# Side-chain swaps in a minibinder against UPF0102 protein ENN18_05440

The target is the bacterial UPF0102 protein ENN18_05440.

Target sequence: MDKILAGKKGEDLAIKFLKKAGYIILARNYRDSMGEVDIIAEEDGALVFIEVKSRGSLRYGDPKEAITAHKKRQLSRTALAFINKNGLFSQRARFDVVTIQFVGGQPQFELIKNAFDVSY

Starting minibinder: VKLSDLRPVEFPAVINGKPVTVAFNYLMEGDRPVPVFTQVLDDPDLMPLSPEELRRLRREFRRQVREQ

In silico complex, binder last:
């Protein structure tokens, strides 16, 4: 399977999972001059910036620990830029991570709420 | 620090002769505002700013926060 197609399929699956978990999707594949965010959503009144990660079926690890300091800083800057541009200062906001692992061809999801703090 | 803990402030400035709007996101340490993120809202290509420009903008940032 094409890497680009596989990544898009994983993201589509994450969105379906998030919707079932009560998330309202606001944007996907958001980009600006500060960086990229895979999914921007609303959940329980909070603005949520979401990183989607996939794992191989034979790999194991804590997906939260796999996010580099550089990536956390890039996500933090992009999130703040989004909030500033859209005037969303009064809304609670956080970072979540969704992991996807294919086991027997079936996606297995993990949702990690409040995965990390602002990095600057 | 969580995203929700940061406070915004915006103010007009001039950078390289161009009028722009600058935004800061900050937190308070006692009575001292501490800038966390700085952005030029209407011309993102002016980033990154020189150290001298940042010093000038941070002085104005502190003045703006005091007036709030």
């Amino acid at each position: 399977m094409d890497k680009i197609l596989a990544g898009k399929k994983g993201e589509d699956l994450a969105i379906k999972f998030l919707k079932k978990a009560g998330y309202i999707i606001l944007a996907r594949n958001y980009r600006d001059s500060m960086g990229e965010v895979d999914i921007i959503a609303e959940e329980d009144g909070a603005l949520v910036f979401i990183e989607v990660k996939s794992r191989g079926s034979l790999r194991y690890g804590d997906p939260k620990e796999a996010i580099t300091a550089h990536k956390k800083r890039q996500l933090s800057r992009t999130a703040l830029a989004f909030i500033n541009k859209n005037g969303l200062f009064s809304q609670r906001a956080r970072f979540d991570v969704v992991t996807i692992q294919f086991v027997g061809g079936q996606p297995q999801f993990e949702l990690i709420k409040n995965a990390f703090d602002v990095s600057y | 620090v969580k995203l929700s803990d940061l406070r915004p402030v915006e103010f007009p400035a001039v950078i390289n002769g161009k009028p722009v709007t600058v935004a800061f996101n900050y937190l308070m340490e006692g009575d001292r505002p501490v800038p966390v993120f700085t952005q030029v809202l209407d011309d993102p290509d002016l980033m990154p700013l020189s150290p001298e420009e940042l010093r000038r903008l941070r002085r104005e940032f502190r003045r703006q926060v005091r007036e709030q």

All structures and binding outcomes here are computed predictions, not laboratory measurements.

## The N-terminal loop and its partners

The first mutant is K2W+L3Y. Binder K2 forms a salt bridge with target D117, and binder L3 nestles among target F49, A79, L80, A93, R94, F95 and V118. The mutant scores far below the starting design. It has no reliable pose, perhaps because it both removes a charge pair and puts a bulky, hydroxyl-bearing ring in a mostly nonpolar pocket.

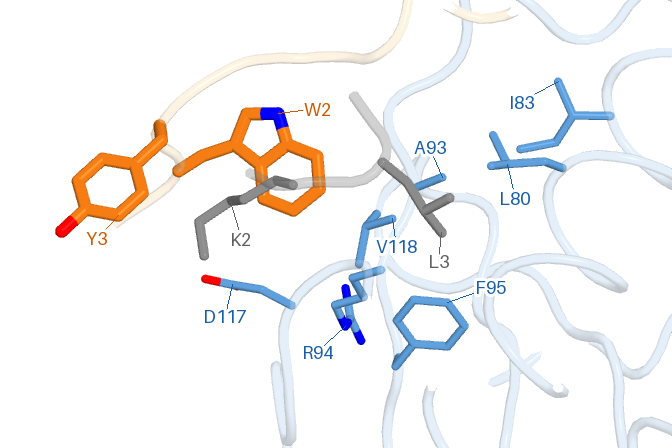
K2W+L3Y overlaid on the earlier pose near target L80, F95 and D117, with old side chains gray, new ones orange and target residues blue. Here and below, any dashes link polar atoms that lie close in one sampled model; a bond that most other predictions lack is treated as absent in the text.

L3I+F37L alters the same pocket leucine, along with the third-strand phenylalanine that rests against target M34, R77, L80 and A81. Predicted affinity is much lower, and the binder's placement is uncertain. Both swaps stay hydrophobic, so shape probably matters too.

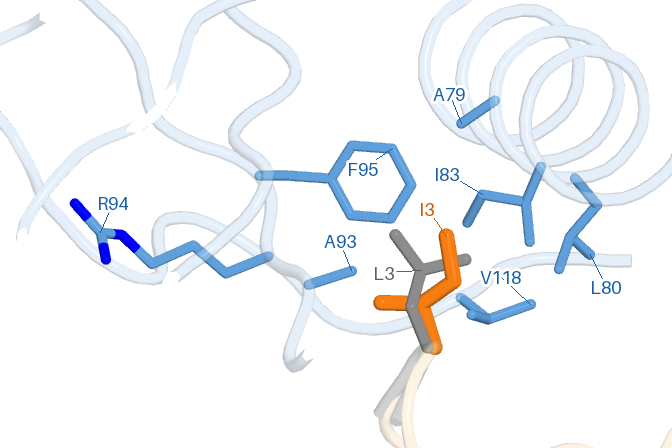
L3I beside target L80, F95 and V118.

K2R+Q39R replaces the partner of target D117 and a glutamine that touches target A81 and hydrogen-bonds to target N84. This pair ranks far worse, with no dependable binding mode. Arginine keeps the charge at position 2 but may fit poorly at either site.

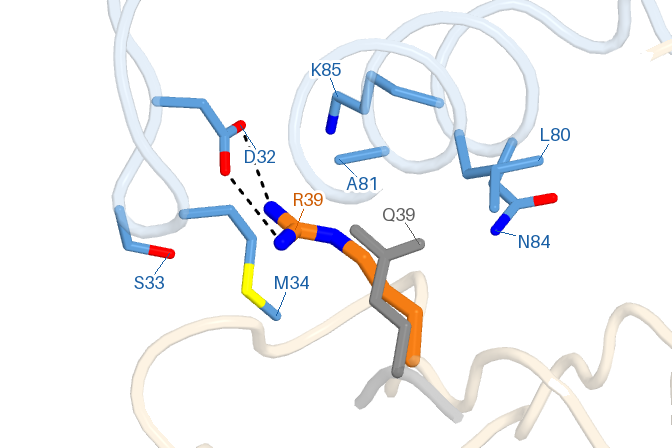
Q39R near target M34, A81 and N84.

In S4D+L27F, the old serine hydrogen-bonds to the backbone of target A93, and the old leucine grazes target Y120. The mutant ranks higher and becomes the best design so far, so both swaps carry forward. D4 keeps the hydrogen bond and adds contact with target R92, while F27 still only brushes Y120 and binder L3 loses target A79. An acid beside an arginine plausibly helps, though neither swap is tried alone.

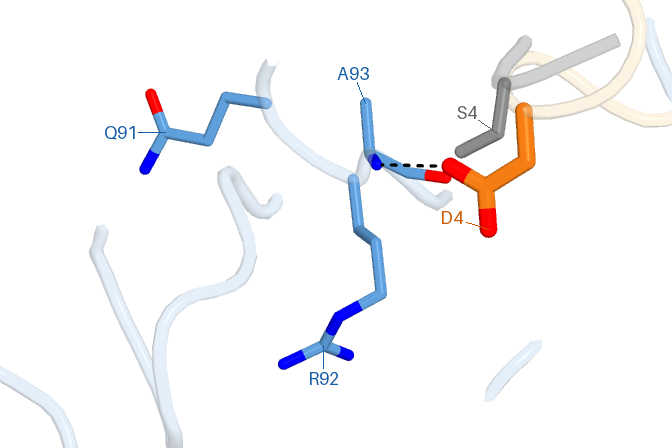
S4D with target Q91, R92 and A93.

## The strands facing the target's helix and loops

E10S+F37V changes a glutamate at the edge of target F89 and the ring lying across target M34, R77, L80 and A81. It scores far below the best design so far. S10 makes no lasting contact, and V37 reaches only L80, although binder Q39 picks up M34. Valine is probably too small to cover this patch.

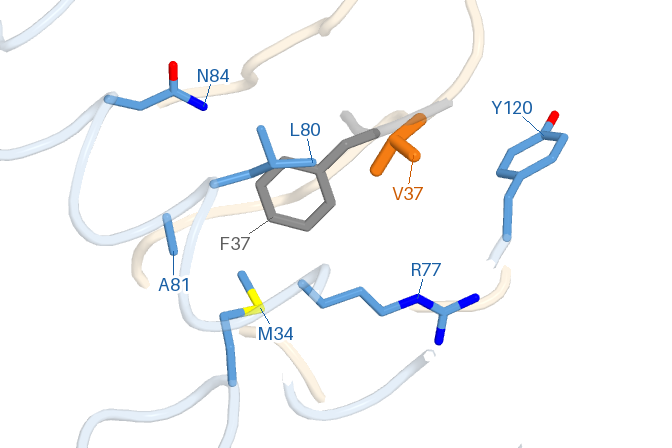
F37V near target M34, R77, L80 and A81.

Next is A23G+F27H, at residues that lightly touch target N84 and Y120, respectively. The pair is predicted to be harmful. G23 loses its contact, while H27 still skims Y120. Glycine may loosen the second strand, and histidine offers a more polar ring, but their effects cannot be separated.

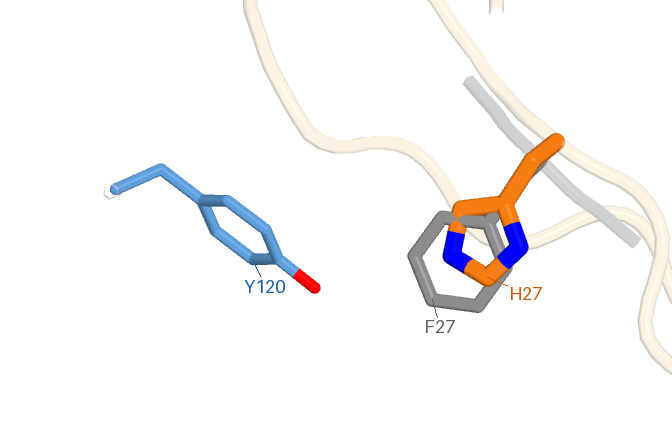
F27H beside target Y120.

V36W+Q39W replaces a valine against target Y120 and the glutamine at target A81 and N84. The result ranks much lower and cannot be placed with confidence. Tryptophans may crowd these sites and disrupt the hydrogen bond to N84.

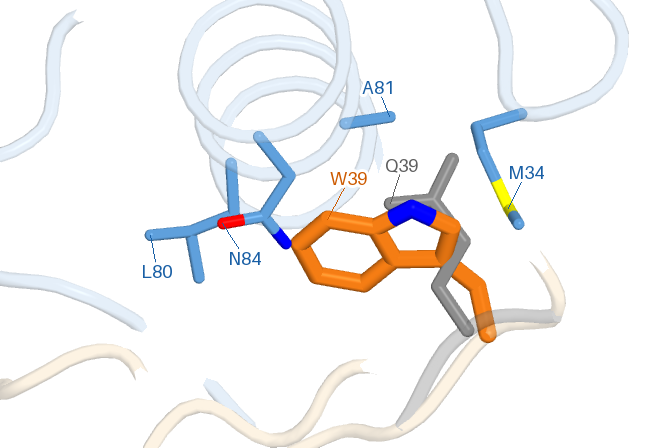
Q39W overlaid on the earlier pose near target A81 and N84.

In P8V+L41D, the proline leans on target F89 and the leucine just reaches target N84. Predicted affinity is lower than for the best design so far. V8 still meets F89, but D41 has no persistent partner. The cost may lie in losing proline's rigidity or leucine's nonpolar surface.

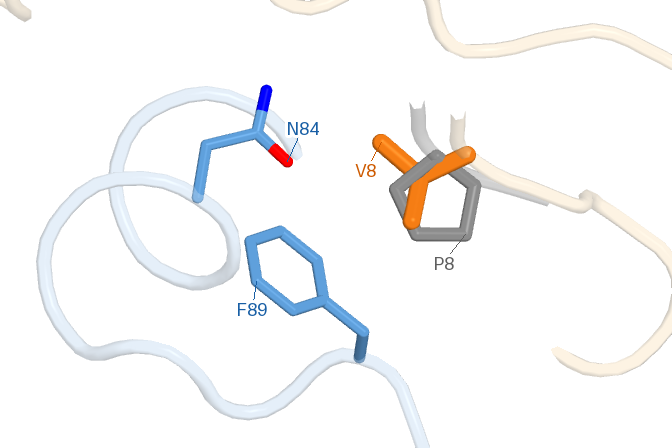
P8V with target N84 and F89.

## The N-terminal loop and the patches around target N84, F89 and Y120

K2I+L6F swaps the lysine paired with target D117 and a leucine tucked against target L80 and V118. It ranks far worse. No trustworthy complex emerges; isoleucine cannot form the salt bridge, and phenylalanine may overfill the leucine's space.

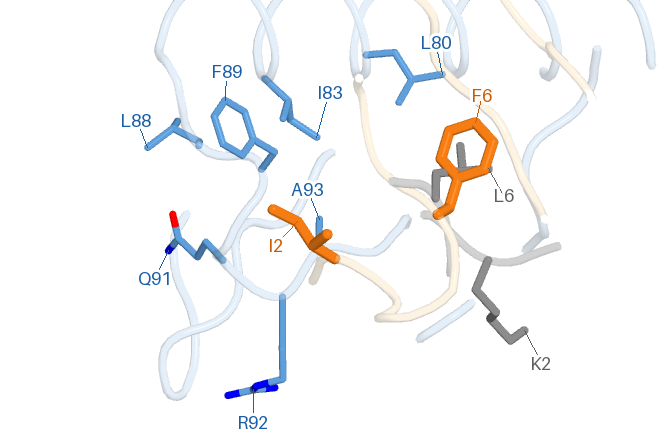
K2I+L6F overlaid on the earlier pose, with target L80, I83 and F89.

P8E+F27T acts on the proline at target F89 and the ring skimming target Y120. The combination is predicted to be very harmful and leaves the pose in doubt. Both swaps put polar groups beside aromatic target residues, which likely prefer nonpolar neighbors.

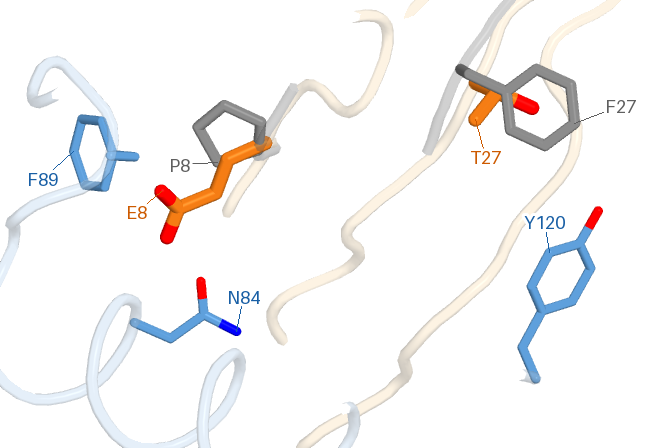
P8E+F27T overlaid on the earlier pose near target F89 and Y120.

With K2H+L41N, the swaps remove the salt-bridging lysine at target D117 and the leucine bordering target N84. This mutant scores well below the best design so far, and its position on the target is unresolved. Histidine, shorter and mostly neutral, is probably a poor substitute for lysine, though L41N may contribute.

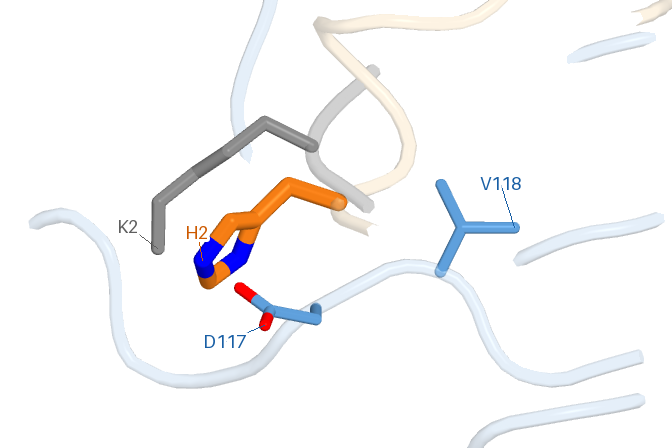
K2H overlaid on the earlier pose beside target D117 and V118.

K2F+N25L pairs another swap opposite target D117 with one at an asparagine that touches target L80 and hydrogen-bonds to target N84. Its predicted affinity is far lower, without a credible pose. Neither new side chain can make the old polar bond, a likely source of the drop.

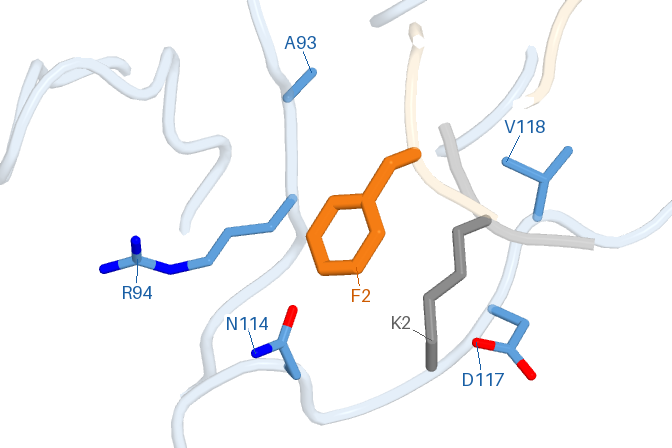
K2F near target R94, D117 and V118.

## The pocket at target F95 and the third strand

L3F+V36L enlarges the leucine in the pocket around target F49, L80, F95 and V118, and the valine at target Y120. It ranks lower than the best design so far. F3 adds target A79 and I83, L36 adds V118, and binder V1 gains Y120. However, binder D4 loses both target R92 and its hydrogen bond to target A93. The extra bulk may shift the loop, trading a well-placed polar bond for more packing.

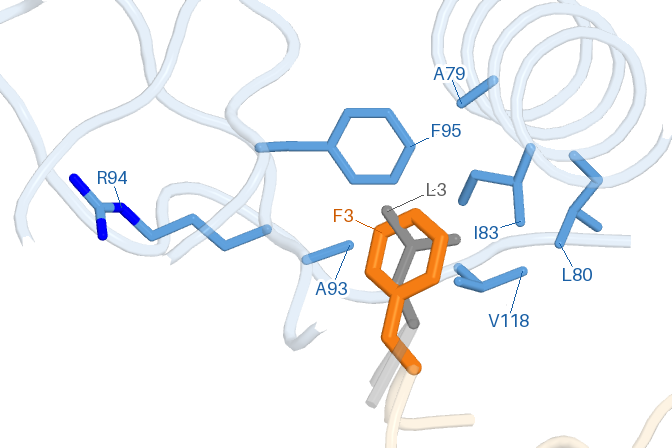
L3F among target A79, L80, I83 and F95.

K2E+Q39E places acids where lysine pairs with target D117 and glutamine bonds to target N84. The mutant scores far worse and has no convincing placement. E2 would be expected to repel D117, and E39 loses glutamine's hydrogen-bond donor.

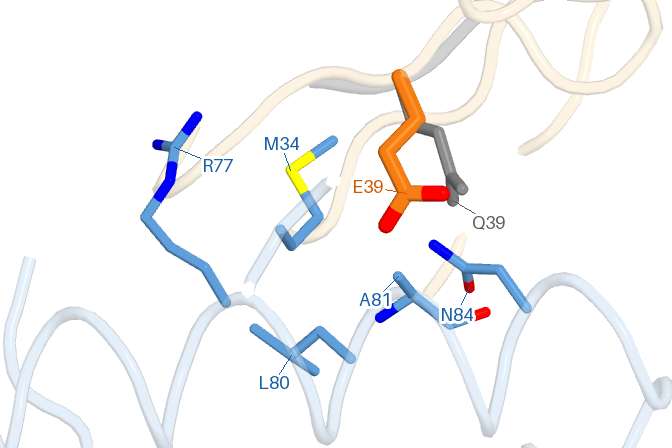
Q39E overlaid on the earlier pose near target R77, A81 and N84.

L3S+F37Y changes the leucine seated by target F95 and the ring over target M34, R77, L80 and A81. Predicted affinity falls sharply, and the binding mode is unclear. Serine would leave the pocket largely empty, so the effect of tyrosine's hydroxyl cannot be judged.

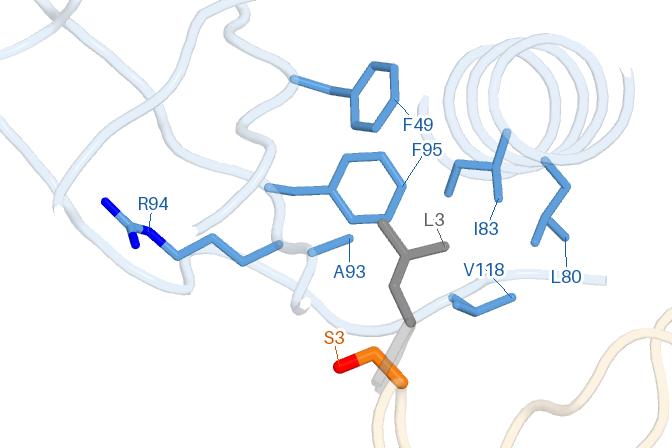
L3S overlaid on the earlier pose, with target F49, L80 and F95.

F37E+F61M swaps that same ring and a binder helix residue with no stable target contact. It ranks far below the best design so far. E37 forms a salt bridge with target R77 and still touches L80, but gives up M34 and A81; M61 stays out of the interface. The charge pair seems not to repay the lost packing, although F61M could also disturb the binder's fold.

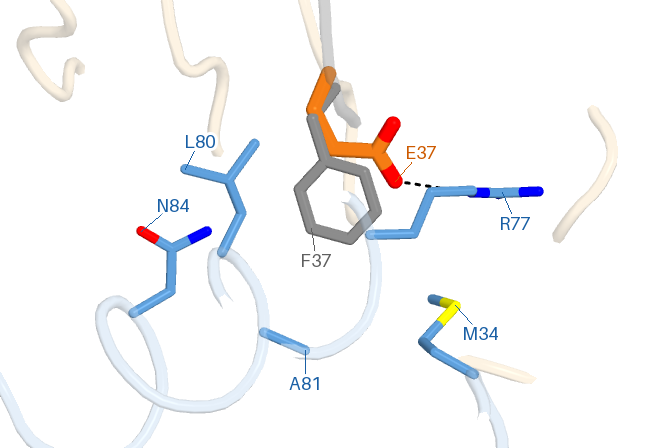
F37E with target M34, R77, L80 and A81.

## The first strand and the loop near target S33

E10I+L46G replaces the glutamate that grazes target F89 and a loop leucine with no regular target partner. The pair is predicted to be helpful, and both swaps are kept. I10 now sits against F89, and G46 lightly touches target S33. A nonpolar side chain likely suits the aromatic ring better than an acid does, though a more flexible loop could share the credit.

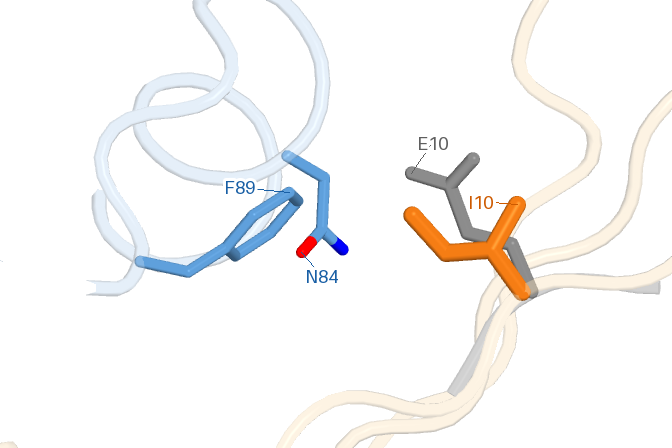
E10I beside target N84 and F89.

## What the target wants from a binder

The best design overall carries S4D+E10I+L27F+L46G. It ranks far higher than the start, with a confidently predicted interface.

Final minibinder: VKLDDLRPVIFPAVINGKPVTVAFNYFMEGDRPVPVFTQVLDDPDGMPLSPEELRRLRREFRRQVREQ

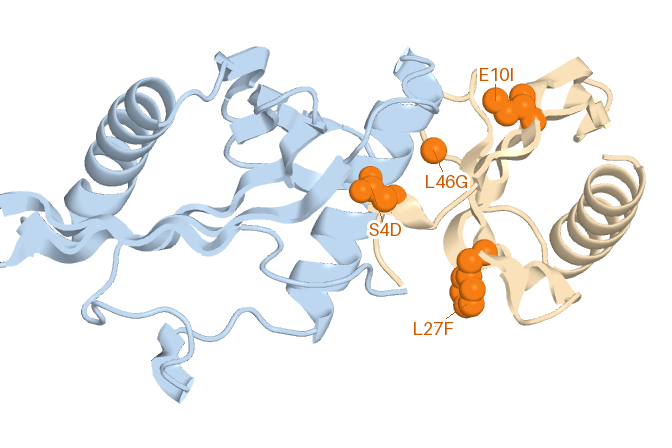
The final complex, with the target pale blue, the binder pale orange and side chains that differ from the start as orange spheres.

Every mutant pairs two swaps, so preferences at single positions are inferences. In the N-terminal loop, the predictions favor a backbone hydrogen bond from binder V1 to target V118, and lysine at position 2 opposite target D117. They favor leucine at position 3 in the pocket formed by target F49, L80, F95 and V118, with another leucine at position 6 alongside. Aspartate at position 4 suits target R92 and the A93 backbone.

On the strands, they favor phenylalanine at binder position 37 across target M34, R77, L80 and A81. The amides of binder N25 and Q39 hydrogen-bond to target N84, with binder A23 and L41 close by. The target's aromatics appear to want nonpolar partners: binder P8 and I10 at F89, and binder F27 and V36 at Y120.

The predictions argue against replacing binder K2, resizing or reshaping L3, shrinking or charging F37, and giving up the amides at target N84. Added contacts or a new salt bridge are not enough when they displace interactions that already fit.